# Fitting a helical minibinder to a CsbD-like protein

How does a binder grip helices whose leucines, isoleucines, valines and alanines lie among many charged residues? It must cover the nonpolar surface while leaving nearby charges either paired or in water. That is the problem a bacterial CsbD-like domain-containing protein poses for this 83-residue, two-helix minibinder.

Target sequence: MSLSDKIGNKAEELGGKAKEVTGETVGDERLADEGRADQAKAALKDGVEKVKDAVGGIVDDVAKHLKK

Starting binder: SEEEAEEESEELKELLKILEEKEDKLNEQVDDFIDKIFPILKEAKKSGDKTSKKIIALIIKKIPIVIKILKKLAKIVKKVENQ

This is the structural model for those sequences.
């Protein structure tokens, strides 16, 4: 399996999980919790930044090869 | 020249080796993102309150961006692999 295929497969995995979760039926309602919202924002920001950093490292290495 | 072609081929081999190691790191970061974010999304969908709807909206907005970045990266790497 090529590197490009592995990366593409990971994108499809993320998309598949997103579809699975958004399609679930909501079962119970709970009281609002602003602490949960803050933690979710932080986790989302942290996770997106880490993926972007890893992608950026690959892009930089490719760019160095093309620039020569 | 023949010498330039060999140097370019060797540089490509070195690049692909580096990319393989960095792809492993990328997979770890994507797996960590999935493992941290999707339980939060699932719990927020279960709740249905106003705060949970905000959490769902934030996550749903960012996931397609991450997918698009990964798909673009896959195309870039494929071009390098096809050289």
């Amino acid at each position: 399996m090529s590197l490009s295929d592995k990366i593409g497969n990971k994108a499809e995995e993320l998309g598949g999980k997103a579809k699975e979760v958004t399609g679930e039926t909501v079962g119970d309602e709970r009281l609002a919790d602003e602490g949960r919202a803050d933690q979710a924002k932080a986790a989302l920001k942290d996770g997106v930044e880490k993926v972007k950093d890893a992608v950026g490292g690959i892009v930089d290495d490719v760019a160095k090869h093309l620039k020569k | 020249s023949e010498e330039e072609a060999e140097e370019e081929s060797e540089e490509l081999k070195e690049l692909l080796k580096i990319l393989e190691e960095k792809e492993d790191k990328l997979n770890e970061q994507v797996d960590d993102f999935i493992d941290k974010i999707f339980p939060i999304l699932k719990e927020a969908k279960k709740s249905g309150d106003k705060t949970s709807k905000k959490i769902i909206a934030l996550i749903i907005k960012k996931i397609p961006i991450v997918i698009k970045i990964l798909k673009k990266l896959a195309k870039i790497v494929k071009k390098v692999e096809n050289q």

Every structure and outcome here is computed, and nothing is measured. Each round changes the parent sequence, meaning the best binder so far, and changes are always to the binder.

## Round 1: D31E and K62E

Problem: What follows from lengthening an acid in helix 1 and reversing a charge in helix 2?

Solution: Predicted binding is weaker, so the starting design remains the parent sequence. Like the aspartate, Glu31 forms a salt bridge with target Lys10 but sits near the like-charged target Glu13. Glu62 still meets target Leu44. These largely unchanged contacts do not explain the decline.

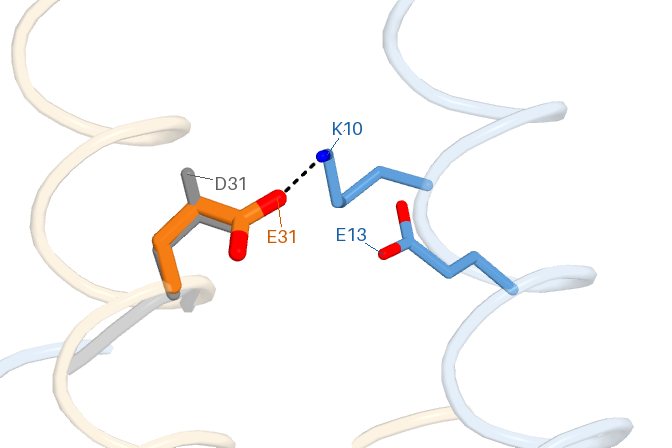
D31E beside target Lys10 and Glu13, with the old side chain gray, the new one orange and target residues blue. Dashes in these pictures mark polar contacts in a single prediction; the text goes by what most predictions agree on, which may be fewer bonds.

## Round 2: L26A, S47R and E81Q

Problem: How does the binder fare with a trimmed leucine, a loop arginine and a neutralized glutamate?

Solution: It greatly underperforms in silico and cannot be placed reliably on the target. In the parent sequence, Leu26 lies against target Ile7, Ala54 and Ile58, Ser47 shares a backbone hydrogen bond with target Asp28, and Glu81 hydrogen-bonds to target Leu3 and Ser4. Disturbing any of these could be responsible.

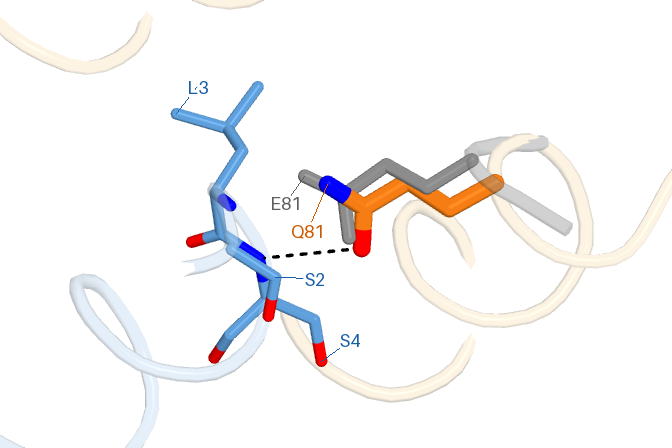
E81Q beside target Ser2, Leu3 and Ser4.

## Round 3: I18K and K45L

Problem: What happens when helix 1 gains a lysine at one position and trades another for leucine?

Solution: The modelled interface improves, and both changes enter the parent sequence. Position 18 only grazes target Asp61, before and after. Leu45 keeps the contact with target Val21 but gives up those with target Thr22, including a hydrogen bond to its backbone. Leucine may better suit a nonpolar neighbor, though neither change is tested alone.

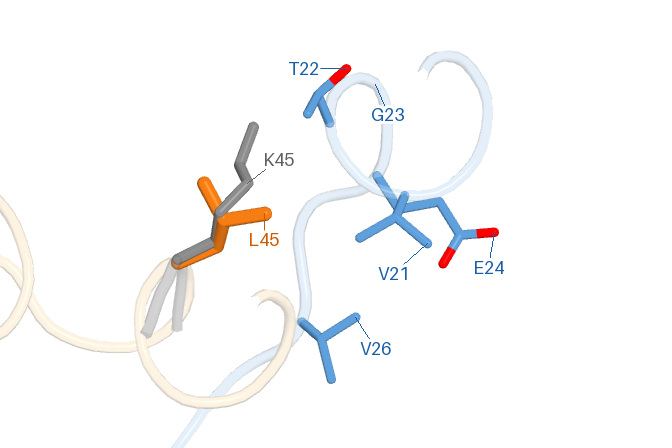
K45L near target Val21, Thr22 and Val26.

## Round 4: Q29K and K78R

Problem: Does it matter if glutamine becomes lysine and a lysine becomes arginine?

Solution: Predicted binding is about the same, and the pair is not adopted. Lys29 retains the contacts with target Lys50 and Val51, while Arg78 stays against target Ser4 and adds a salt bridge to target Asp5. Exposed ion pairs compete with water, which may be why no net gain appears.

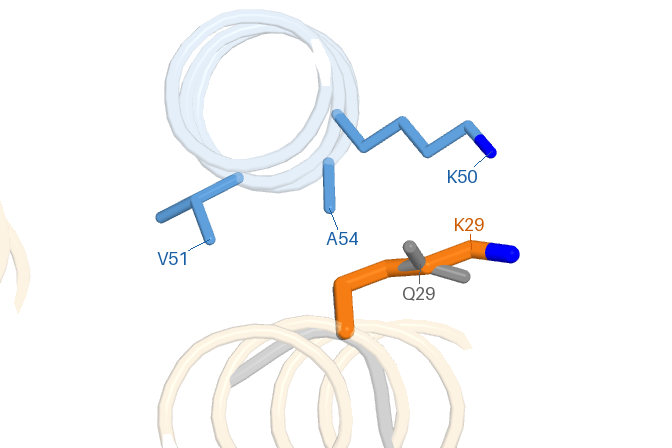
Q29K beside target Lys50, Val51 and Ala54.

## Round 5: L15T and F33W

Problem: What do a small polar residue and a larger aromatic ring do in helix 1?

Solution: The modelled interaction gets weaker, and the parent sequence stands. Thr15 hydrogen-bonds to target His65 but loses the leucine's contact with target Asp61. Trp33 meets target Leu14, Leu44, Gly47 and Val48, as phenylalanine does. Nearby, binder Gln29 and Ile37 lose target Val51 and Ala43 respectively, possibly because the larger ring props the helices apart.

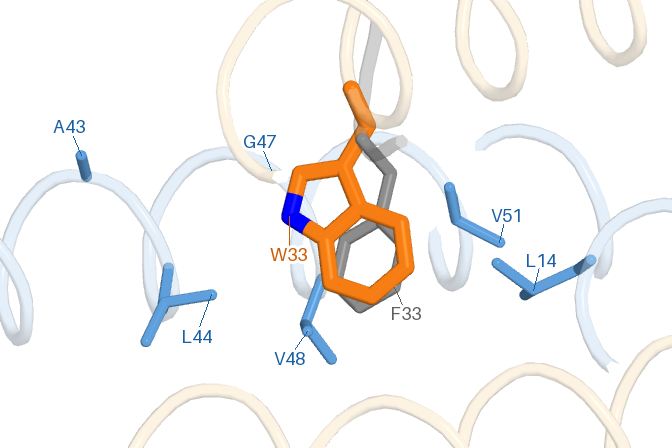
F33W among target Leu14, Leu44, Gly47 and Val48.

## Round 6: L15R and L70I

Problem: What results when one leucine becomes arginine and another becomes its isomer?

Solution: Predicted binding is much weaker, and neither change is kept. Leu15 rests against target Asp61 and His65, whereas Arg15 only brushes target Lys64 and His65. Ile70 keeps target Ile7 and Ala11 and adds Val51, but binder Phe33 loses target Val48. Both the looser contact at 15 and the altered branching at 70 may contribute.

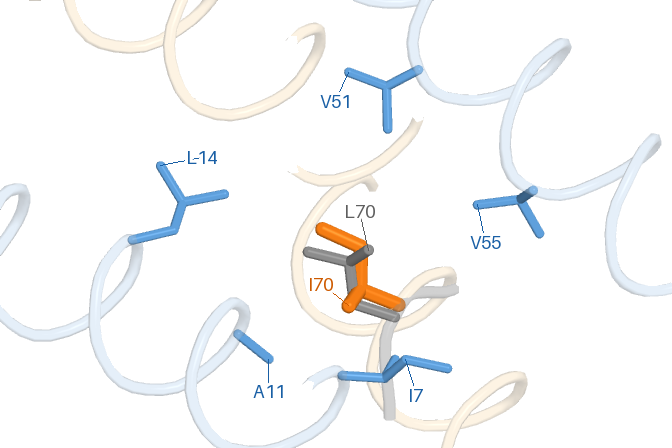
L70I among target Ile7, Ala11 and Val51.

## Round 7: L16R, E43K and E81K

Problem: How does the interface respond to three new positive side chains?

Solution: The modelled interface deteriorates sharply, so the set is dropped. Positions 16 and 43 have little target contact in either form. Lys81, however, loses the glutamate's hydrogen bonds to target Leu3 and Ser4. This is a plausible cause, since the start of a helix exposes backbone NH groups that suit a carboxylate, and lysine cannot accept their hydrogen bonds.

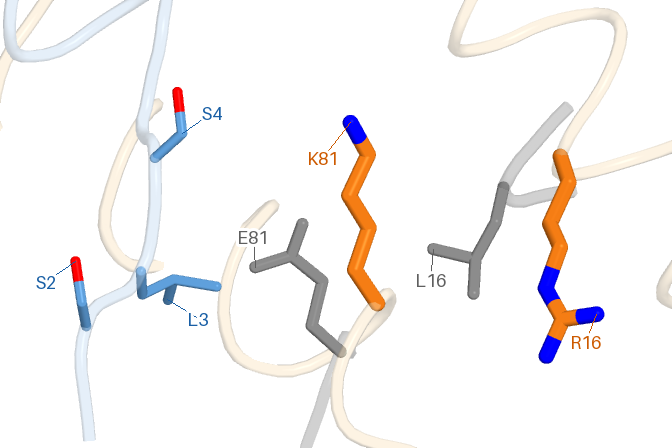
E81K and L16R with target Ser2, Leu3 and Ser4.

## Round 8: K22M, I40F and L70I

Problem: What comes of pairing isoleucine at 70 with more nonpolar surface on helix 1?

Solution: The variant underperforms in silico and is set aside. Met22 touches target Gly57, Ile58 and Asp61 but cannot form the lysine's salt bridge to that aspartate. Phe40 adds target Gln39 to Ala40. Ile70 again reaches target Val51 while binder Phe33 loses target Val48. The new contacts apparently do not repay the losses.

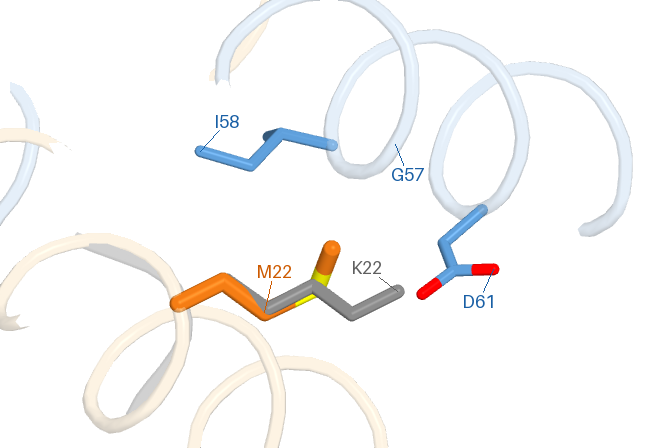
K22M beside target Gly57, Ile58 and Asp61.

## Round 9: D31F, D49Y and I67V

Problem: What if two aspartates turn aromatic and an isoleucine shrinks to valine?

Solution: The combination is predicted to be very harmful and is not retained. The salt bridges from Asp31 to target Lys10 and from Asp49 to target Arg36 vanish, and neither ring finds a lasting partner. Val67 keeps target Leu14 and adds Ala11, so the missing ion pairs seem the likelier cause.

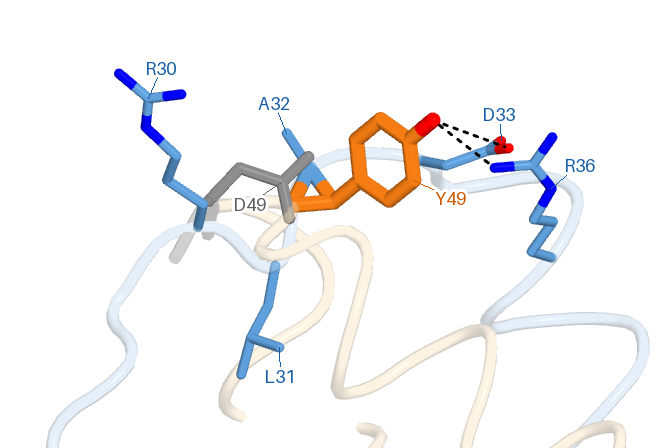
D49Y near target Ala32, Asp33 and Arg36.

## Round 10: F38V, E43F and K62L

Problem: What is the effect of removing a ring at 38, adding one at 43 and placing leucine at 62?

Solution: Together they are predicted to be harmless but bring no gain, so the parent sequence stays. Val38 keeps target Lys17 and Val21 while losing Leu14 and Ala18. Phe43 gains target Glu29, Leu31 and Arg36, and position 62 shifts from target Leu44 to Val48. Gains and losses may cancel.

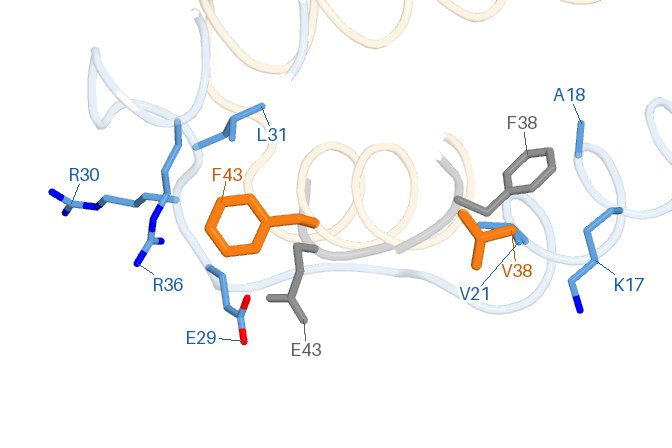
F38V and E43F with target Lys17, Val21, Glu29, Leu31 and Arg36.

## Round 11: K22D, V30K and E81N

Problem: How do a reversed charge, a new lysine and a short amide work together?

Solution: Predicted binding is far weaker, with no dependable bound arrangement, and all three are discarded. The old contacts suggest reasons. Asp22 would face the like-charged target Asp61, Lys30 would put a positive charge against target Lys10 and Val51, and Asn81 might fall short of the backbone at target Leu3 and Ser4.

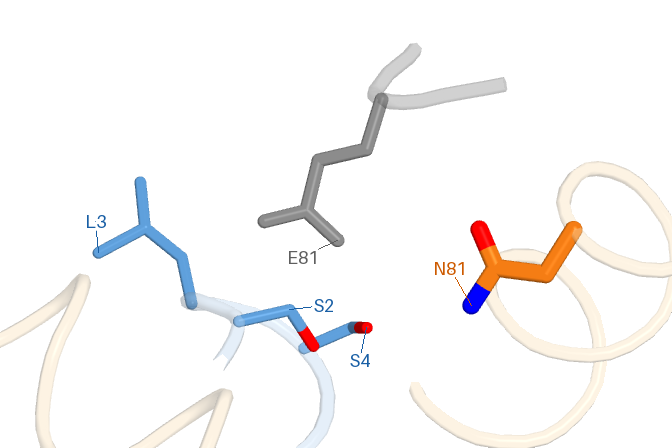
E81N, laid onto the parent sequence's pose, beside target Ser2, Leu3 and Ser4.

## Round 12: K42I and K62Y

Problem: What happens when two lysines give way to isoleucine and tyrosine?

Solution: The modelled interaction gets weaker, and both lysines stay. Ile42 makes fuller contact with target Val21 than lysine does, and Tyr62 reaches target Val48 as well as Leu44. These added contacts leave the outcome unexplained.

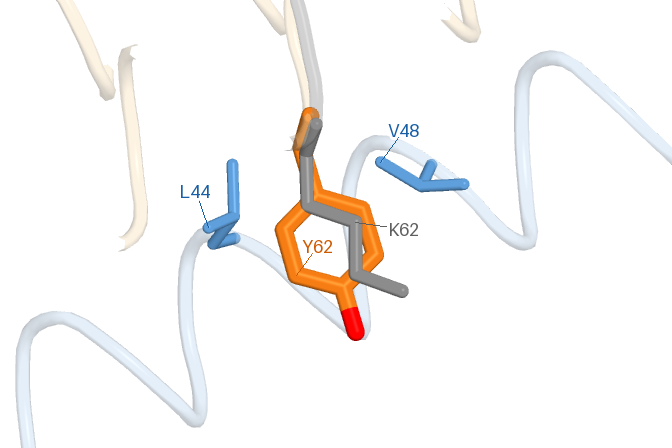
K62Y beside target Leu44 and Val48.

## Round 13: E8R, I55M and L73P

Problem: How does the binder take an arginine in helix 1 with methionine and proline in helix 2?

Solution: It underperforms in silico by a wide margin, and nothing carries forward. Arg8 only skims target Lys68. Met55 keeps target Ala40 but loses Arg36 and Ala37, while Pro73 keeps target Ile7 and Val55 but loses Ile58. Proline also lacks the backbone NH that a helix needs, so it may distort helix 2.

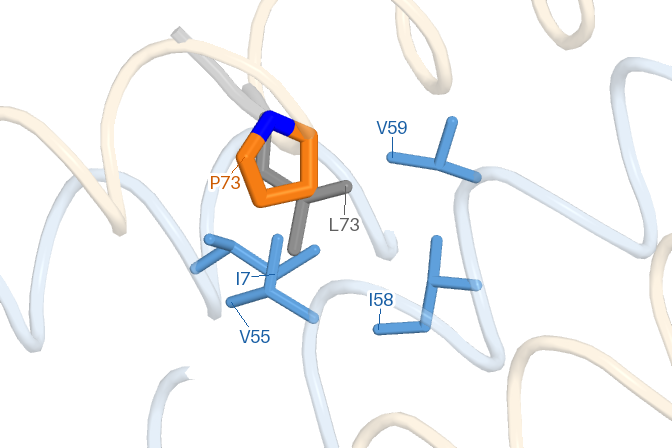
L73P among target Ile7, Val55 and Ile58.

## Round 14: L73V and A74Y

Problem: What follows when one residue shrinks and its neighbor grows?

Solution: The modelled interface deteriorates greatly, and the pair is rejected. Val73 retains target Ile7, Val55 and Ile58. Tyr74 extends beyond target Ile7 to Ser4 and Gly8, while binder Leu70 loses target Ile7. The ring may crowd a close approach between helices, and valine is less inclined than leucine to form a helix.

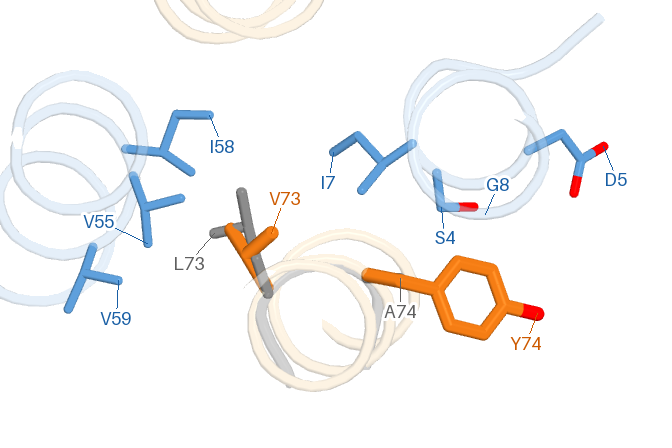
L73V and A74Y with target Ser4, Ile7, Gly8, Val55 and Ile58.

## Round 15: L19Y, D49S and L70A

Problem: What does a larger side chain at 19 do alongside smaller ones at 49 and 70?

Solution: The set is predicted to be very harmful, gives no trustworthy placement and is dropped. In the parent sequence, Leu19 meets target Ile58 and Val62, Asp49 pairs with target Arg36, and Leu70 covers target Ile7 and Ala11. Crowding, a lost ion pair and a cavity are the respective possible costs.

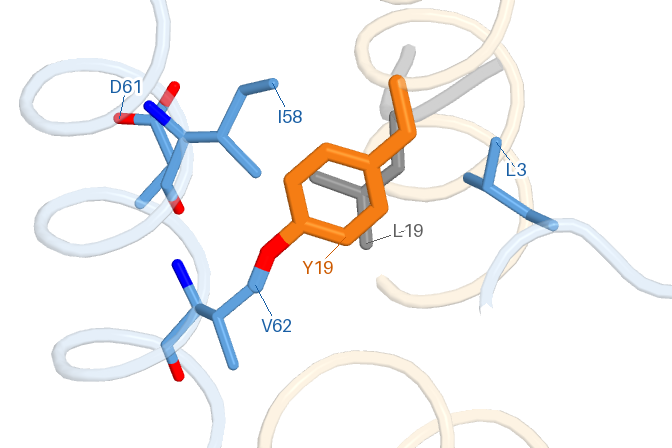
L19Y near target Leu3, Ile58 and Val62.

## Round 16: E8Y, K46T and I63M

Problem: What results from replacing two charged residues and swapping isoleucine for flexible methionine?

Solution: Predicted binding is weaker, leaving the parent sequence in place. Tyr8 gains target His65, and Thr46 makes a backbone hydrogen bond with target Asp28, where both old residues have little contact. Met63 keeps target Leu14 but loses Ala18, and binder Leu70 loses target Ile7. Poorer central packing may outweigh the peripheral gains.

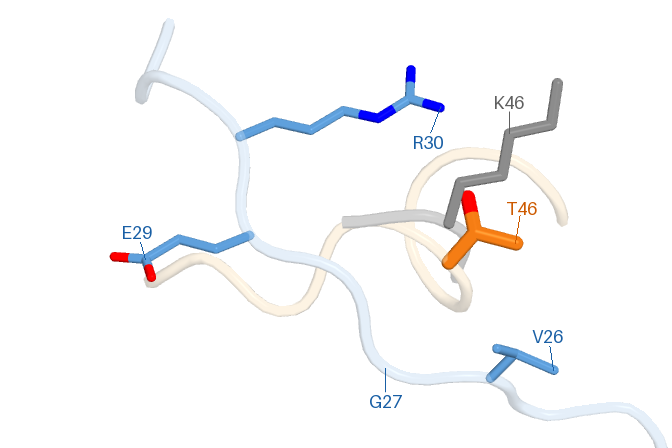
K46T near target Val26, Gly27, Glu29 and Arg30.

## Round 17: N27Q and L70Y

Problem: How do a longer amide at 27 and an aromatic ring at 70 fare?

Solution: The modelled interaction gets much weaker, no reliable complex emerges, and neither change is kept. In the parent sequence, Asn27 lies against target Lys10, and Leu70 against target Ile7 and Ala11. Tyrosine may be too bulky and polar for that spot, though glutamine could also contribute.

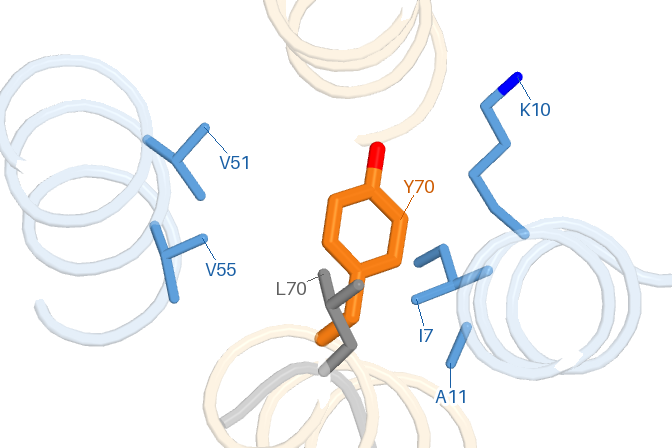
L70Y among target Ile7, Lys10, Ala11 and Val51.

## Round 18: E23S, F38I and I76L

Problem: What happens with smaller residues at 23 and 38 and a leucine at 76?

Solution: The variant outperforms the parent sequence in silico, and all three changes are adopted. Glu23 lies against target Leu3, Lys6 and Ile7, whereas Ser23 makes only glancing contacts. Ile38 keeps target Lys17 and Ala18 but releases Leu14 and Val21. Leu76 adds target Val59 to Val62. Removing a charge from partly nonpolar surroundings may help, as may leucine's shape and helix preference, but no change is isolated.

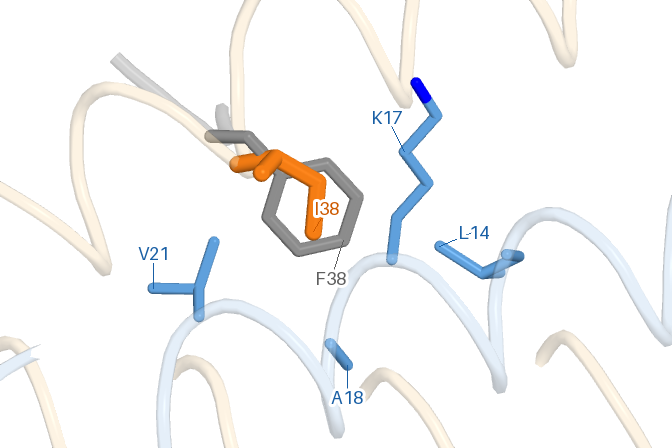
F38I beside target Leu14, Lys17, Ala18 and Val21.

## The resulting design

The best design overall carries I18K, E23S, F38I, K45L and I76L. Its predicted binding is stronger than the starting design's, and its interface is modelled with moderate confidence.

Final binder: SEEEAEEESEELKELLKKLEEKSDKLNEQVDDFIDKIIPILKEALKSGDKTSKKIIALIIKKIPIVIKILKKLAKLVKKVENQ

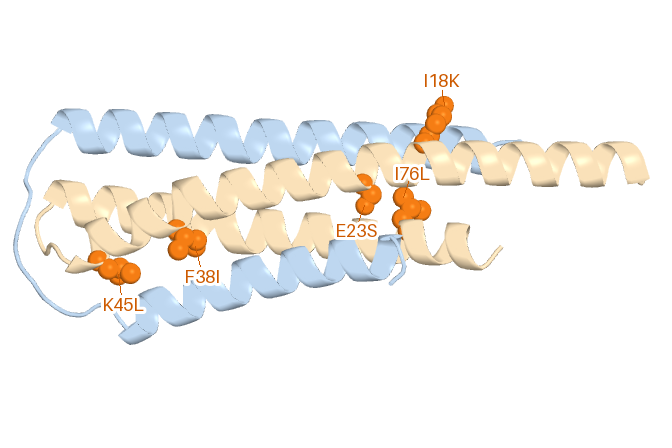
The whole final complex, with the target pale blue, the binder pale orange and side chains that differ from the start as orange spheres.

## What this target wants from a binder

Because every round combines changes, preferences at single positions are inferences. The predictions favor a long nonpolar face, with binder Leu15, Leu19, Leu26, Val30 and Phe33 on helix 1 and Ile55, Ile63, Leu70, Leu73 and Leu76 on helix 2. Together these cover target Ile7, Leu14 and the stripe from Ala40 to His65. Shape seems to matter, since every variant replacing binder Leu70 underperforms in silico, even with isoleucine. Small residues at binder positions 23 and 74 and leucine at 45 fit the favored pattern, and position 38 need not be aromatic.

Around that face, the predictions favor complementary charges: binder Lys22 with target Asp61, binder Asp31 with target Lys10, and binder Asp49 with target Arg36. They also favor binder Glu81 as a hydrogen-bond acceptor at target Leu3 and Ser4.

They disfavor designs that remove these polar partners, put proline within helix 2, place a positive charge at binder position 15 or 30, or bring larger rings to 19, 33, 70 or 74. Extra contact at the edges does not by itself ensure stronger predicted binding.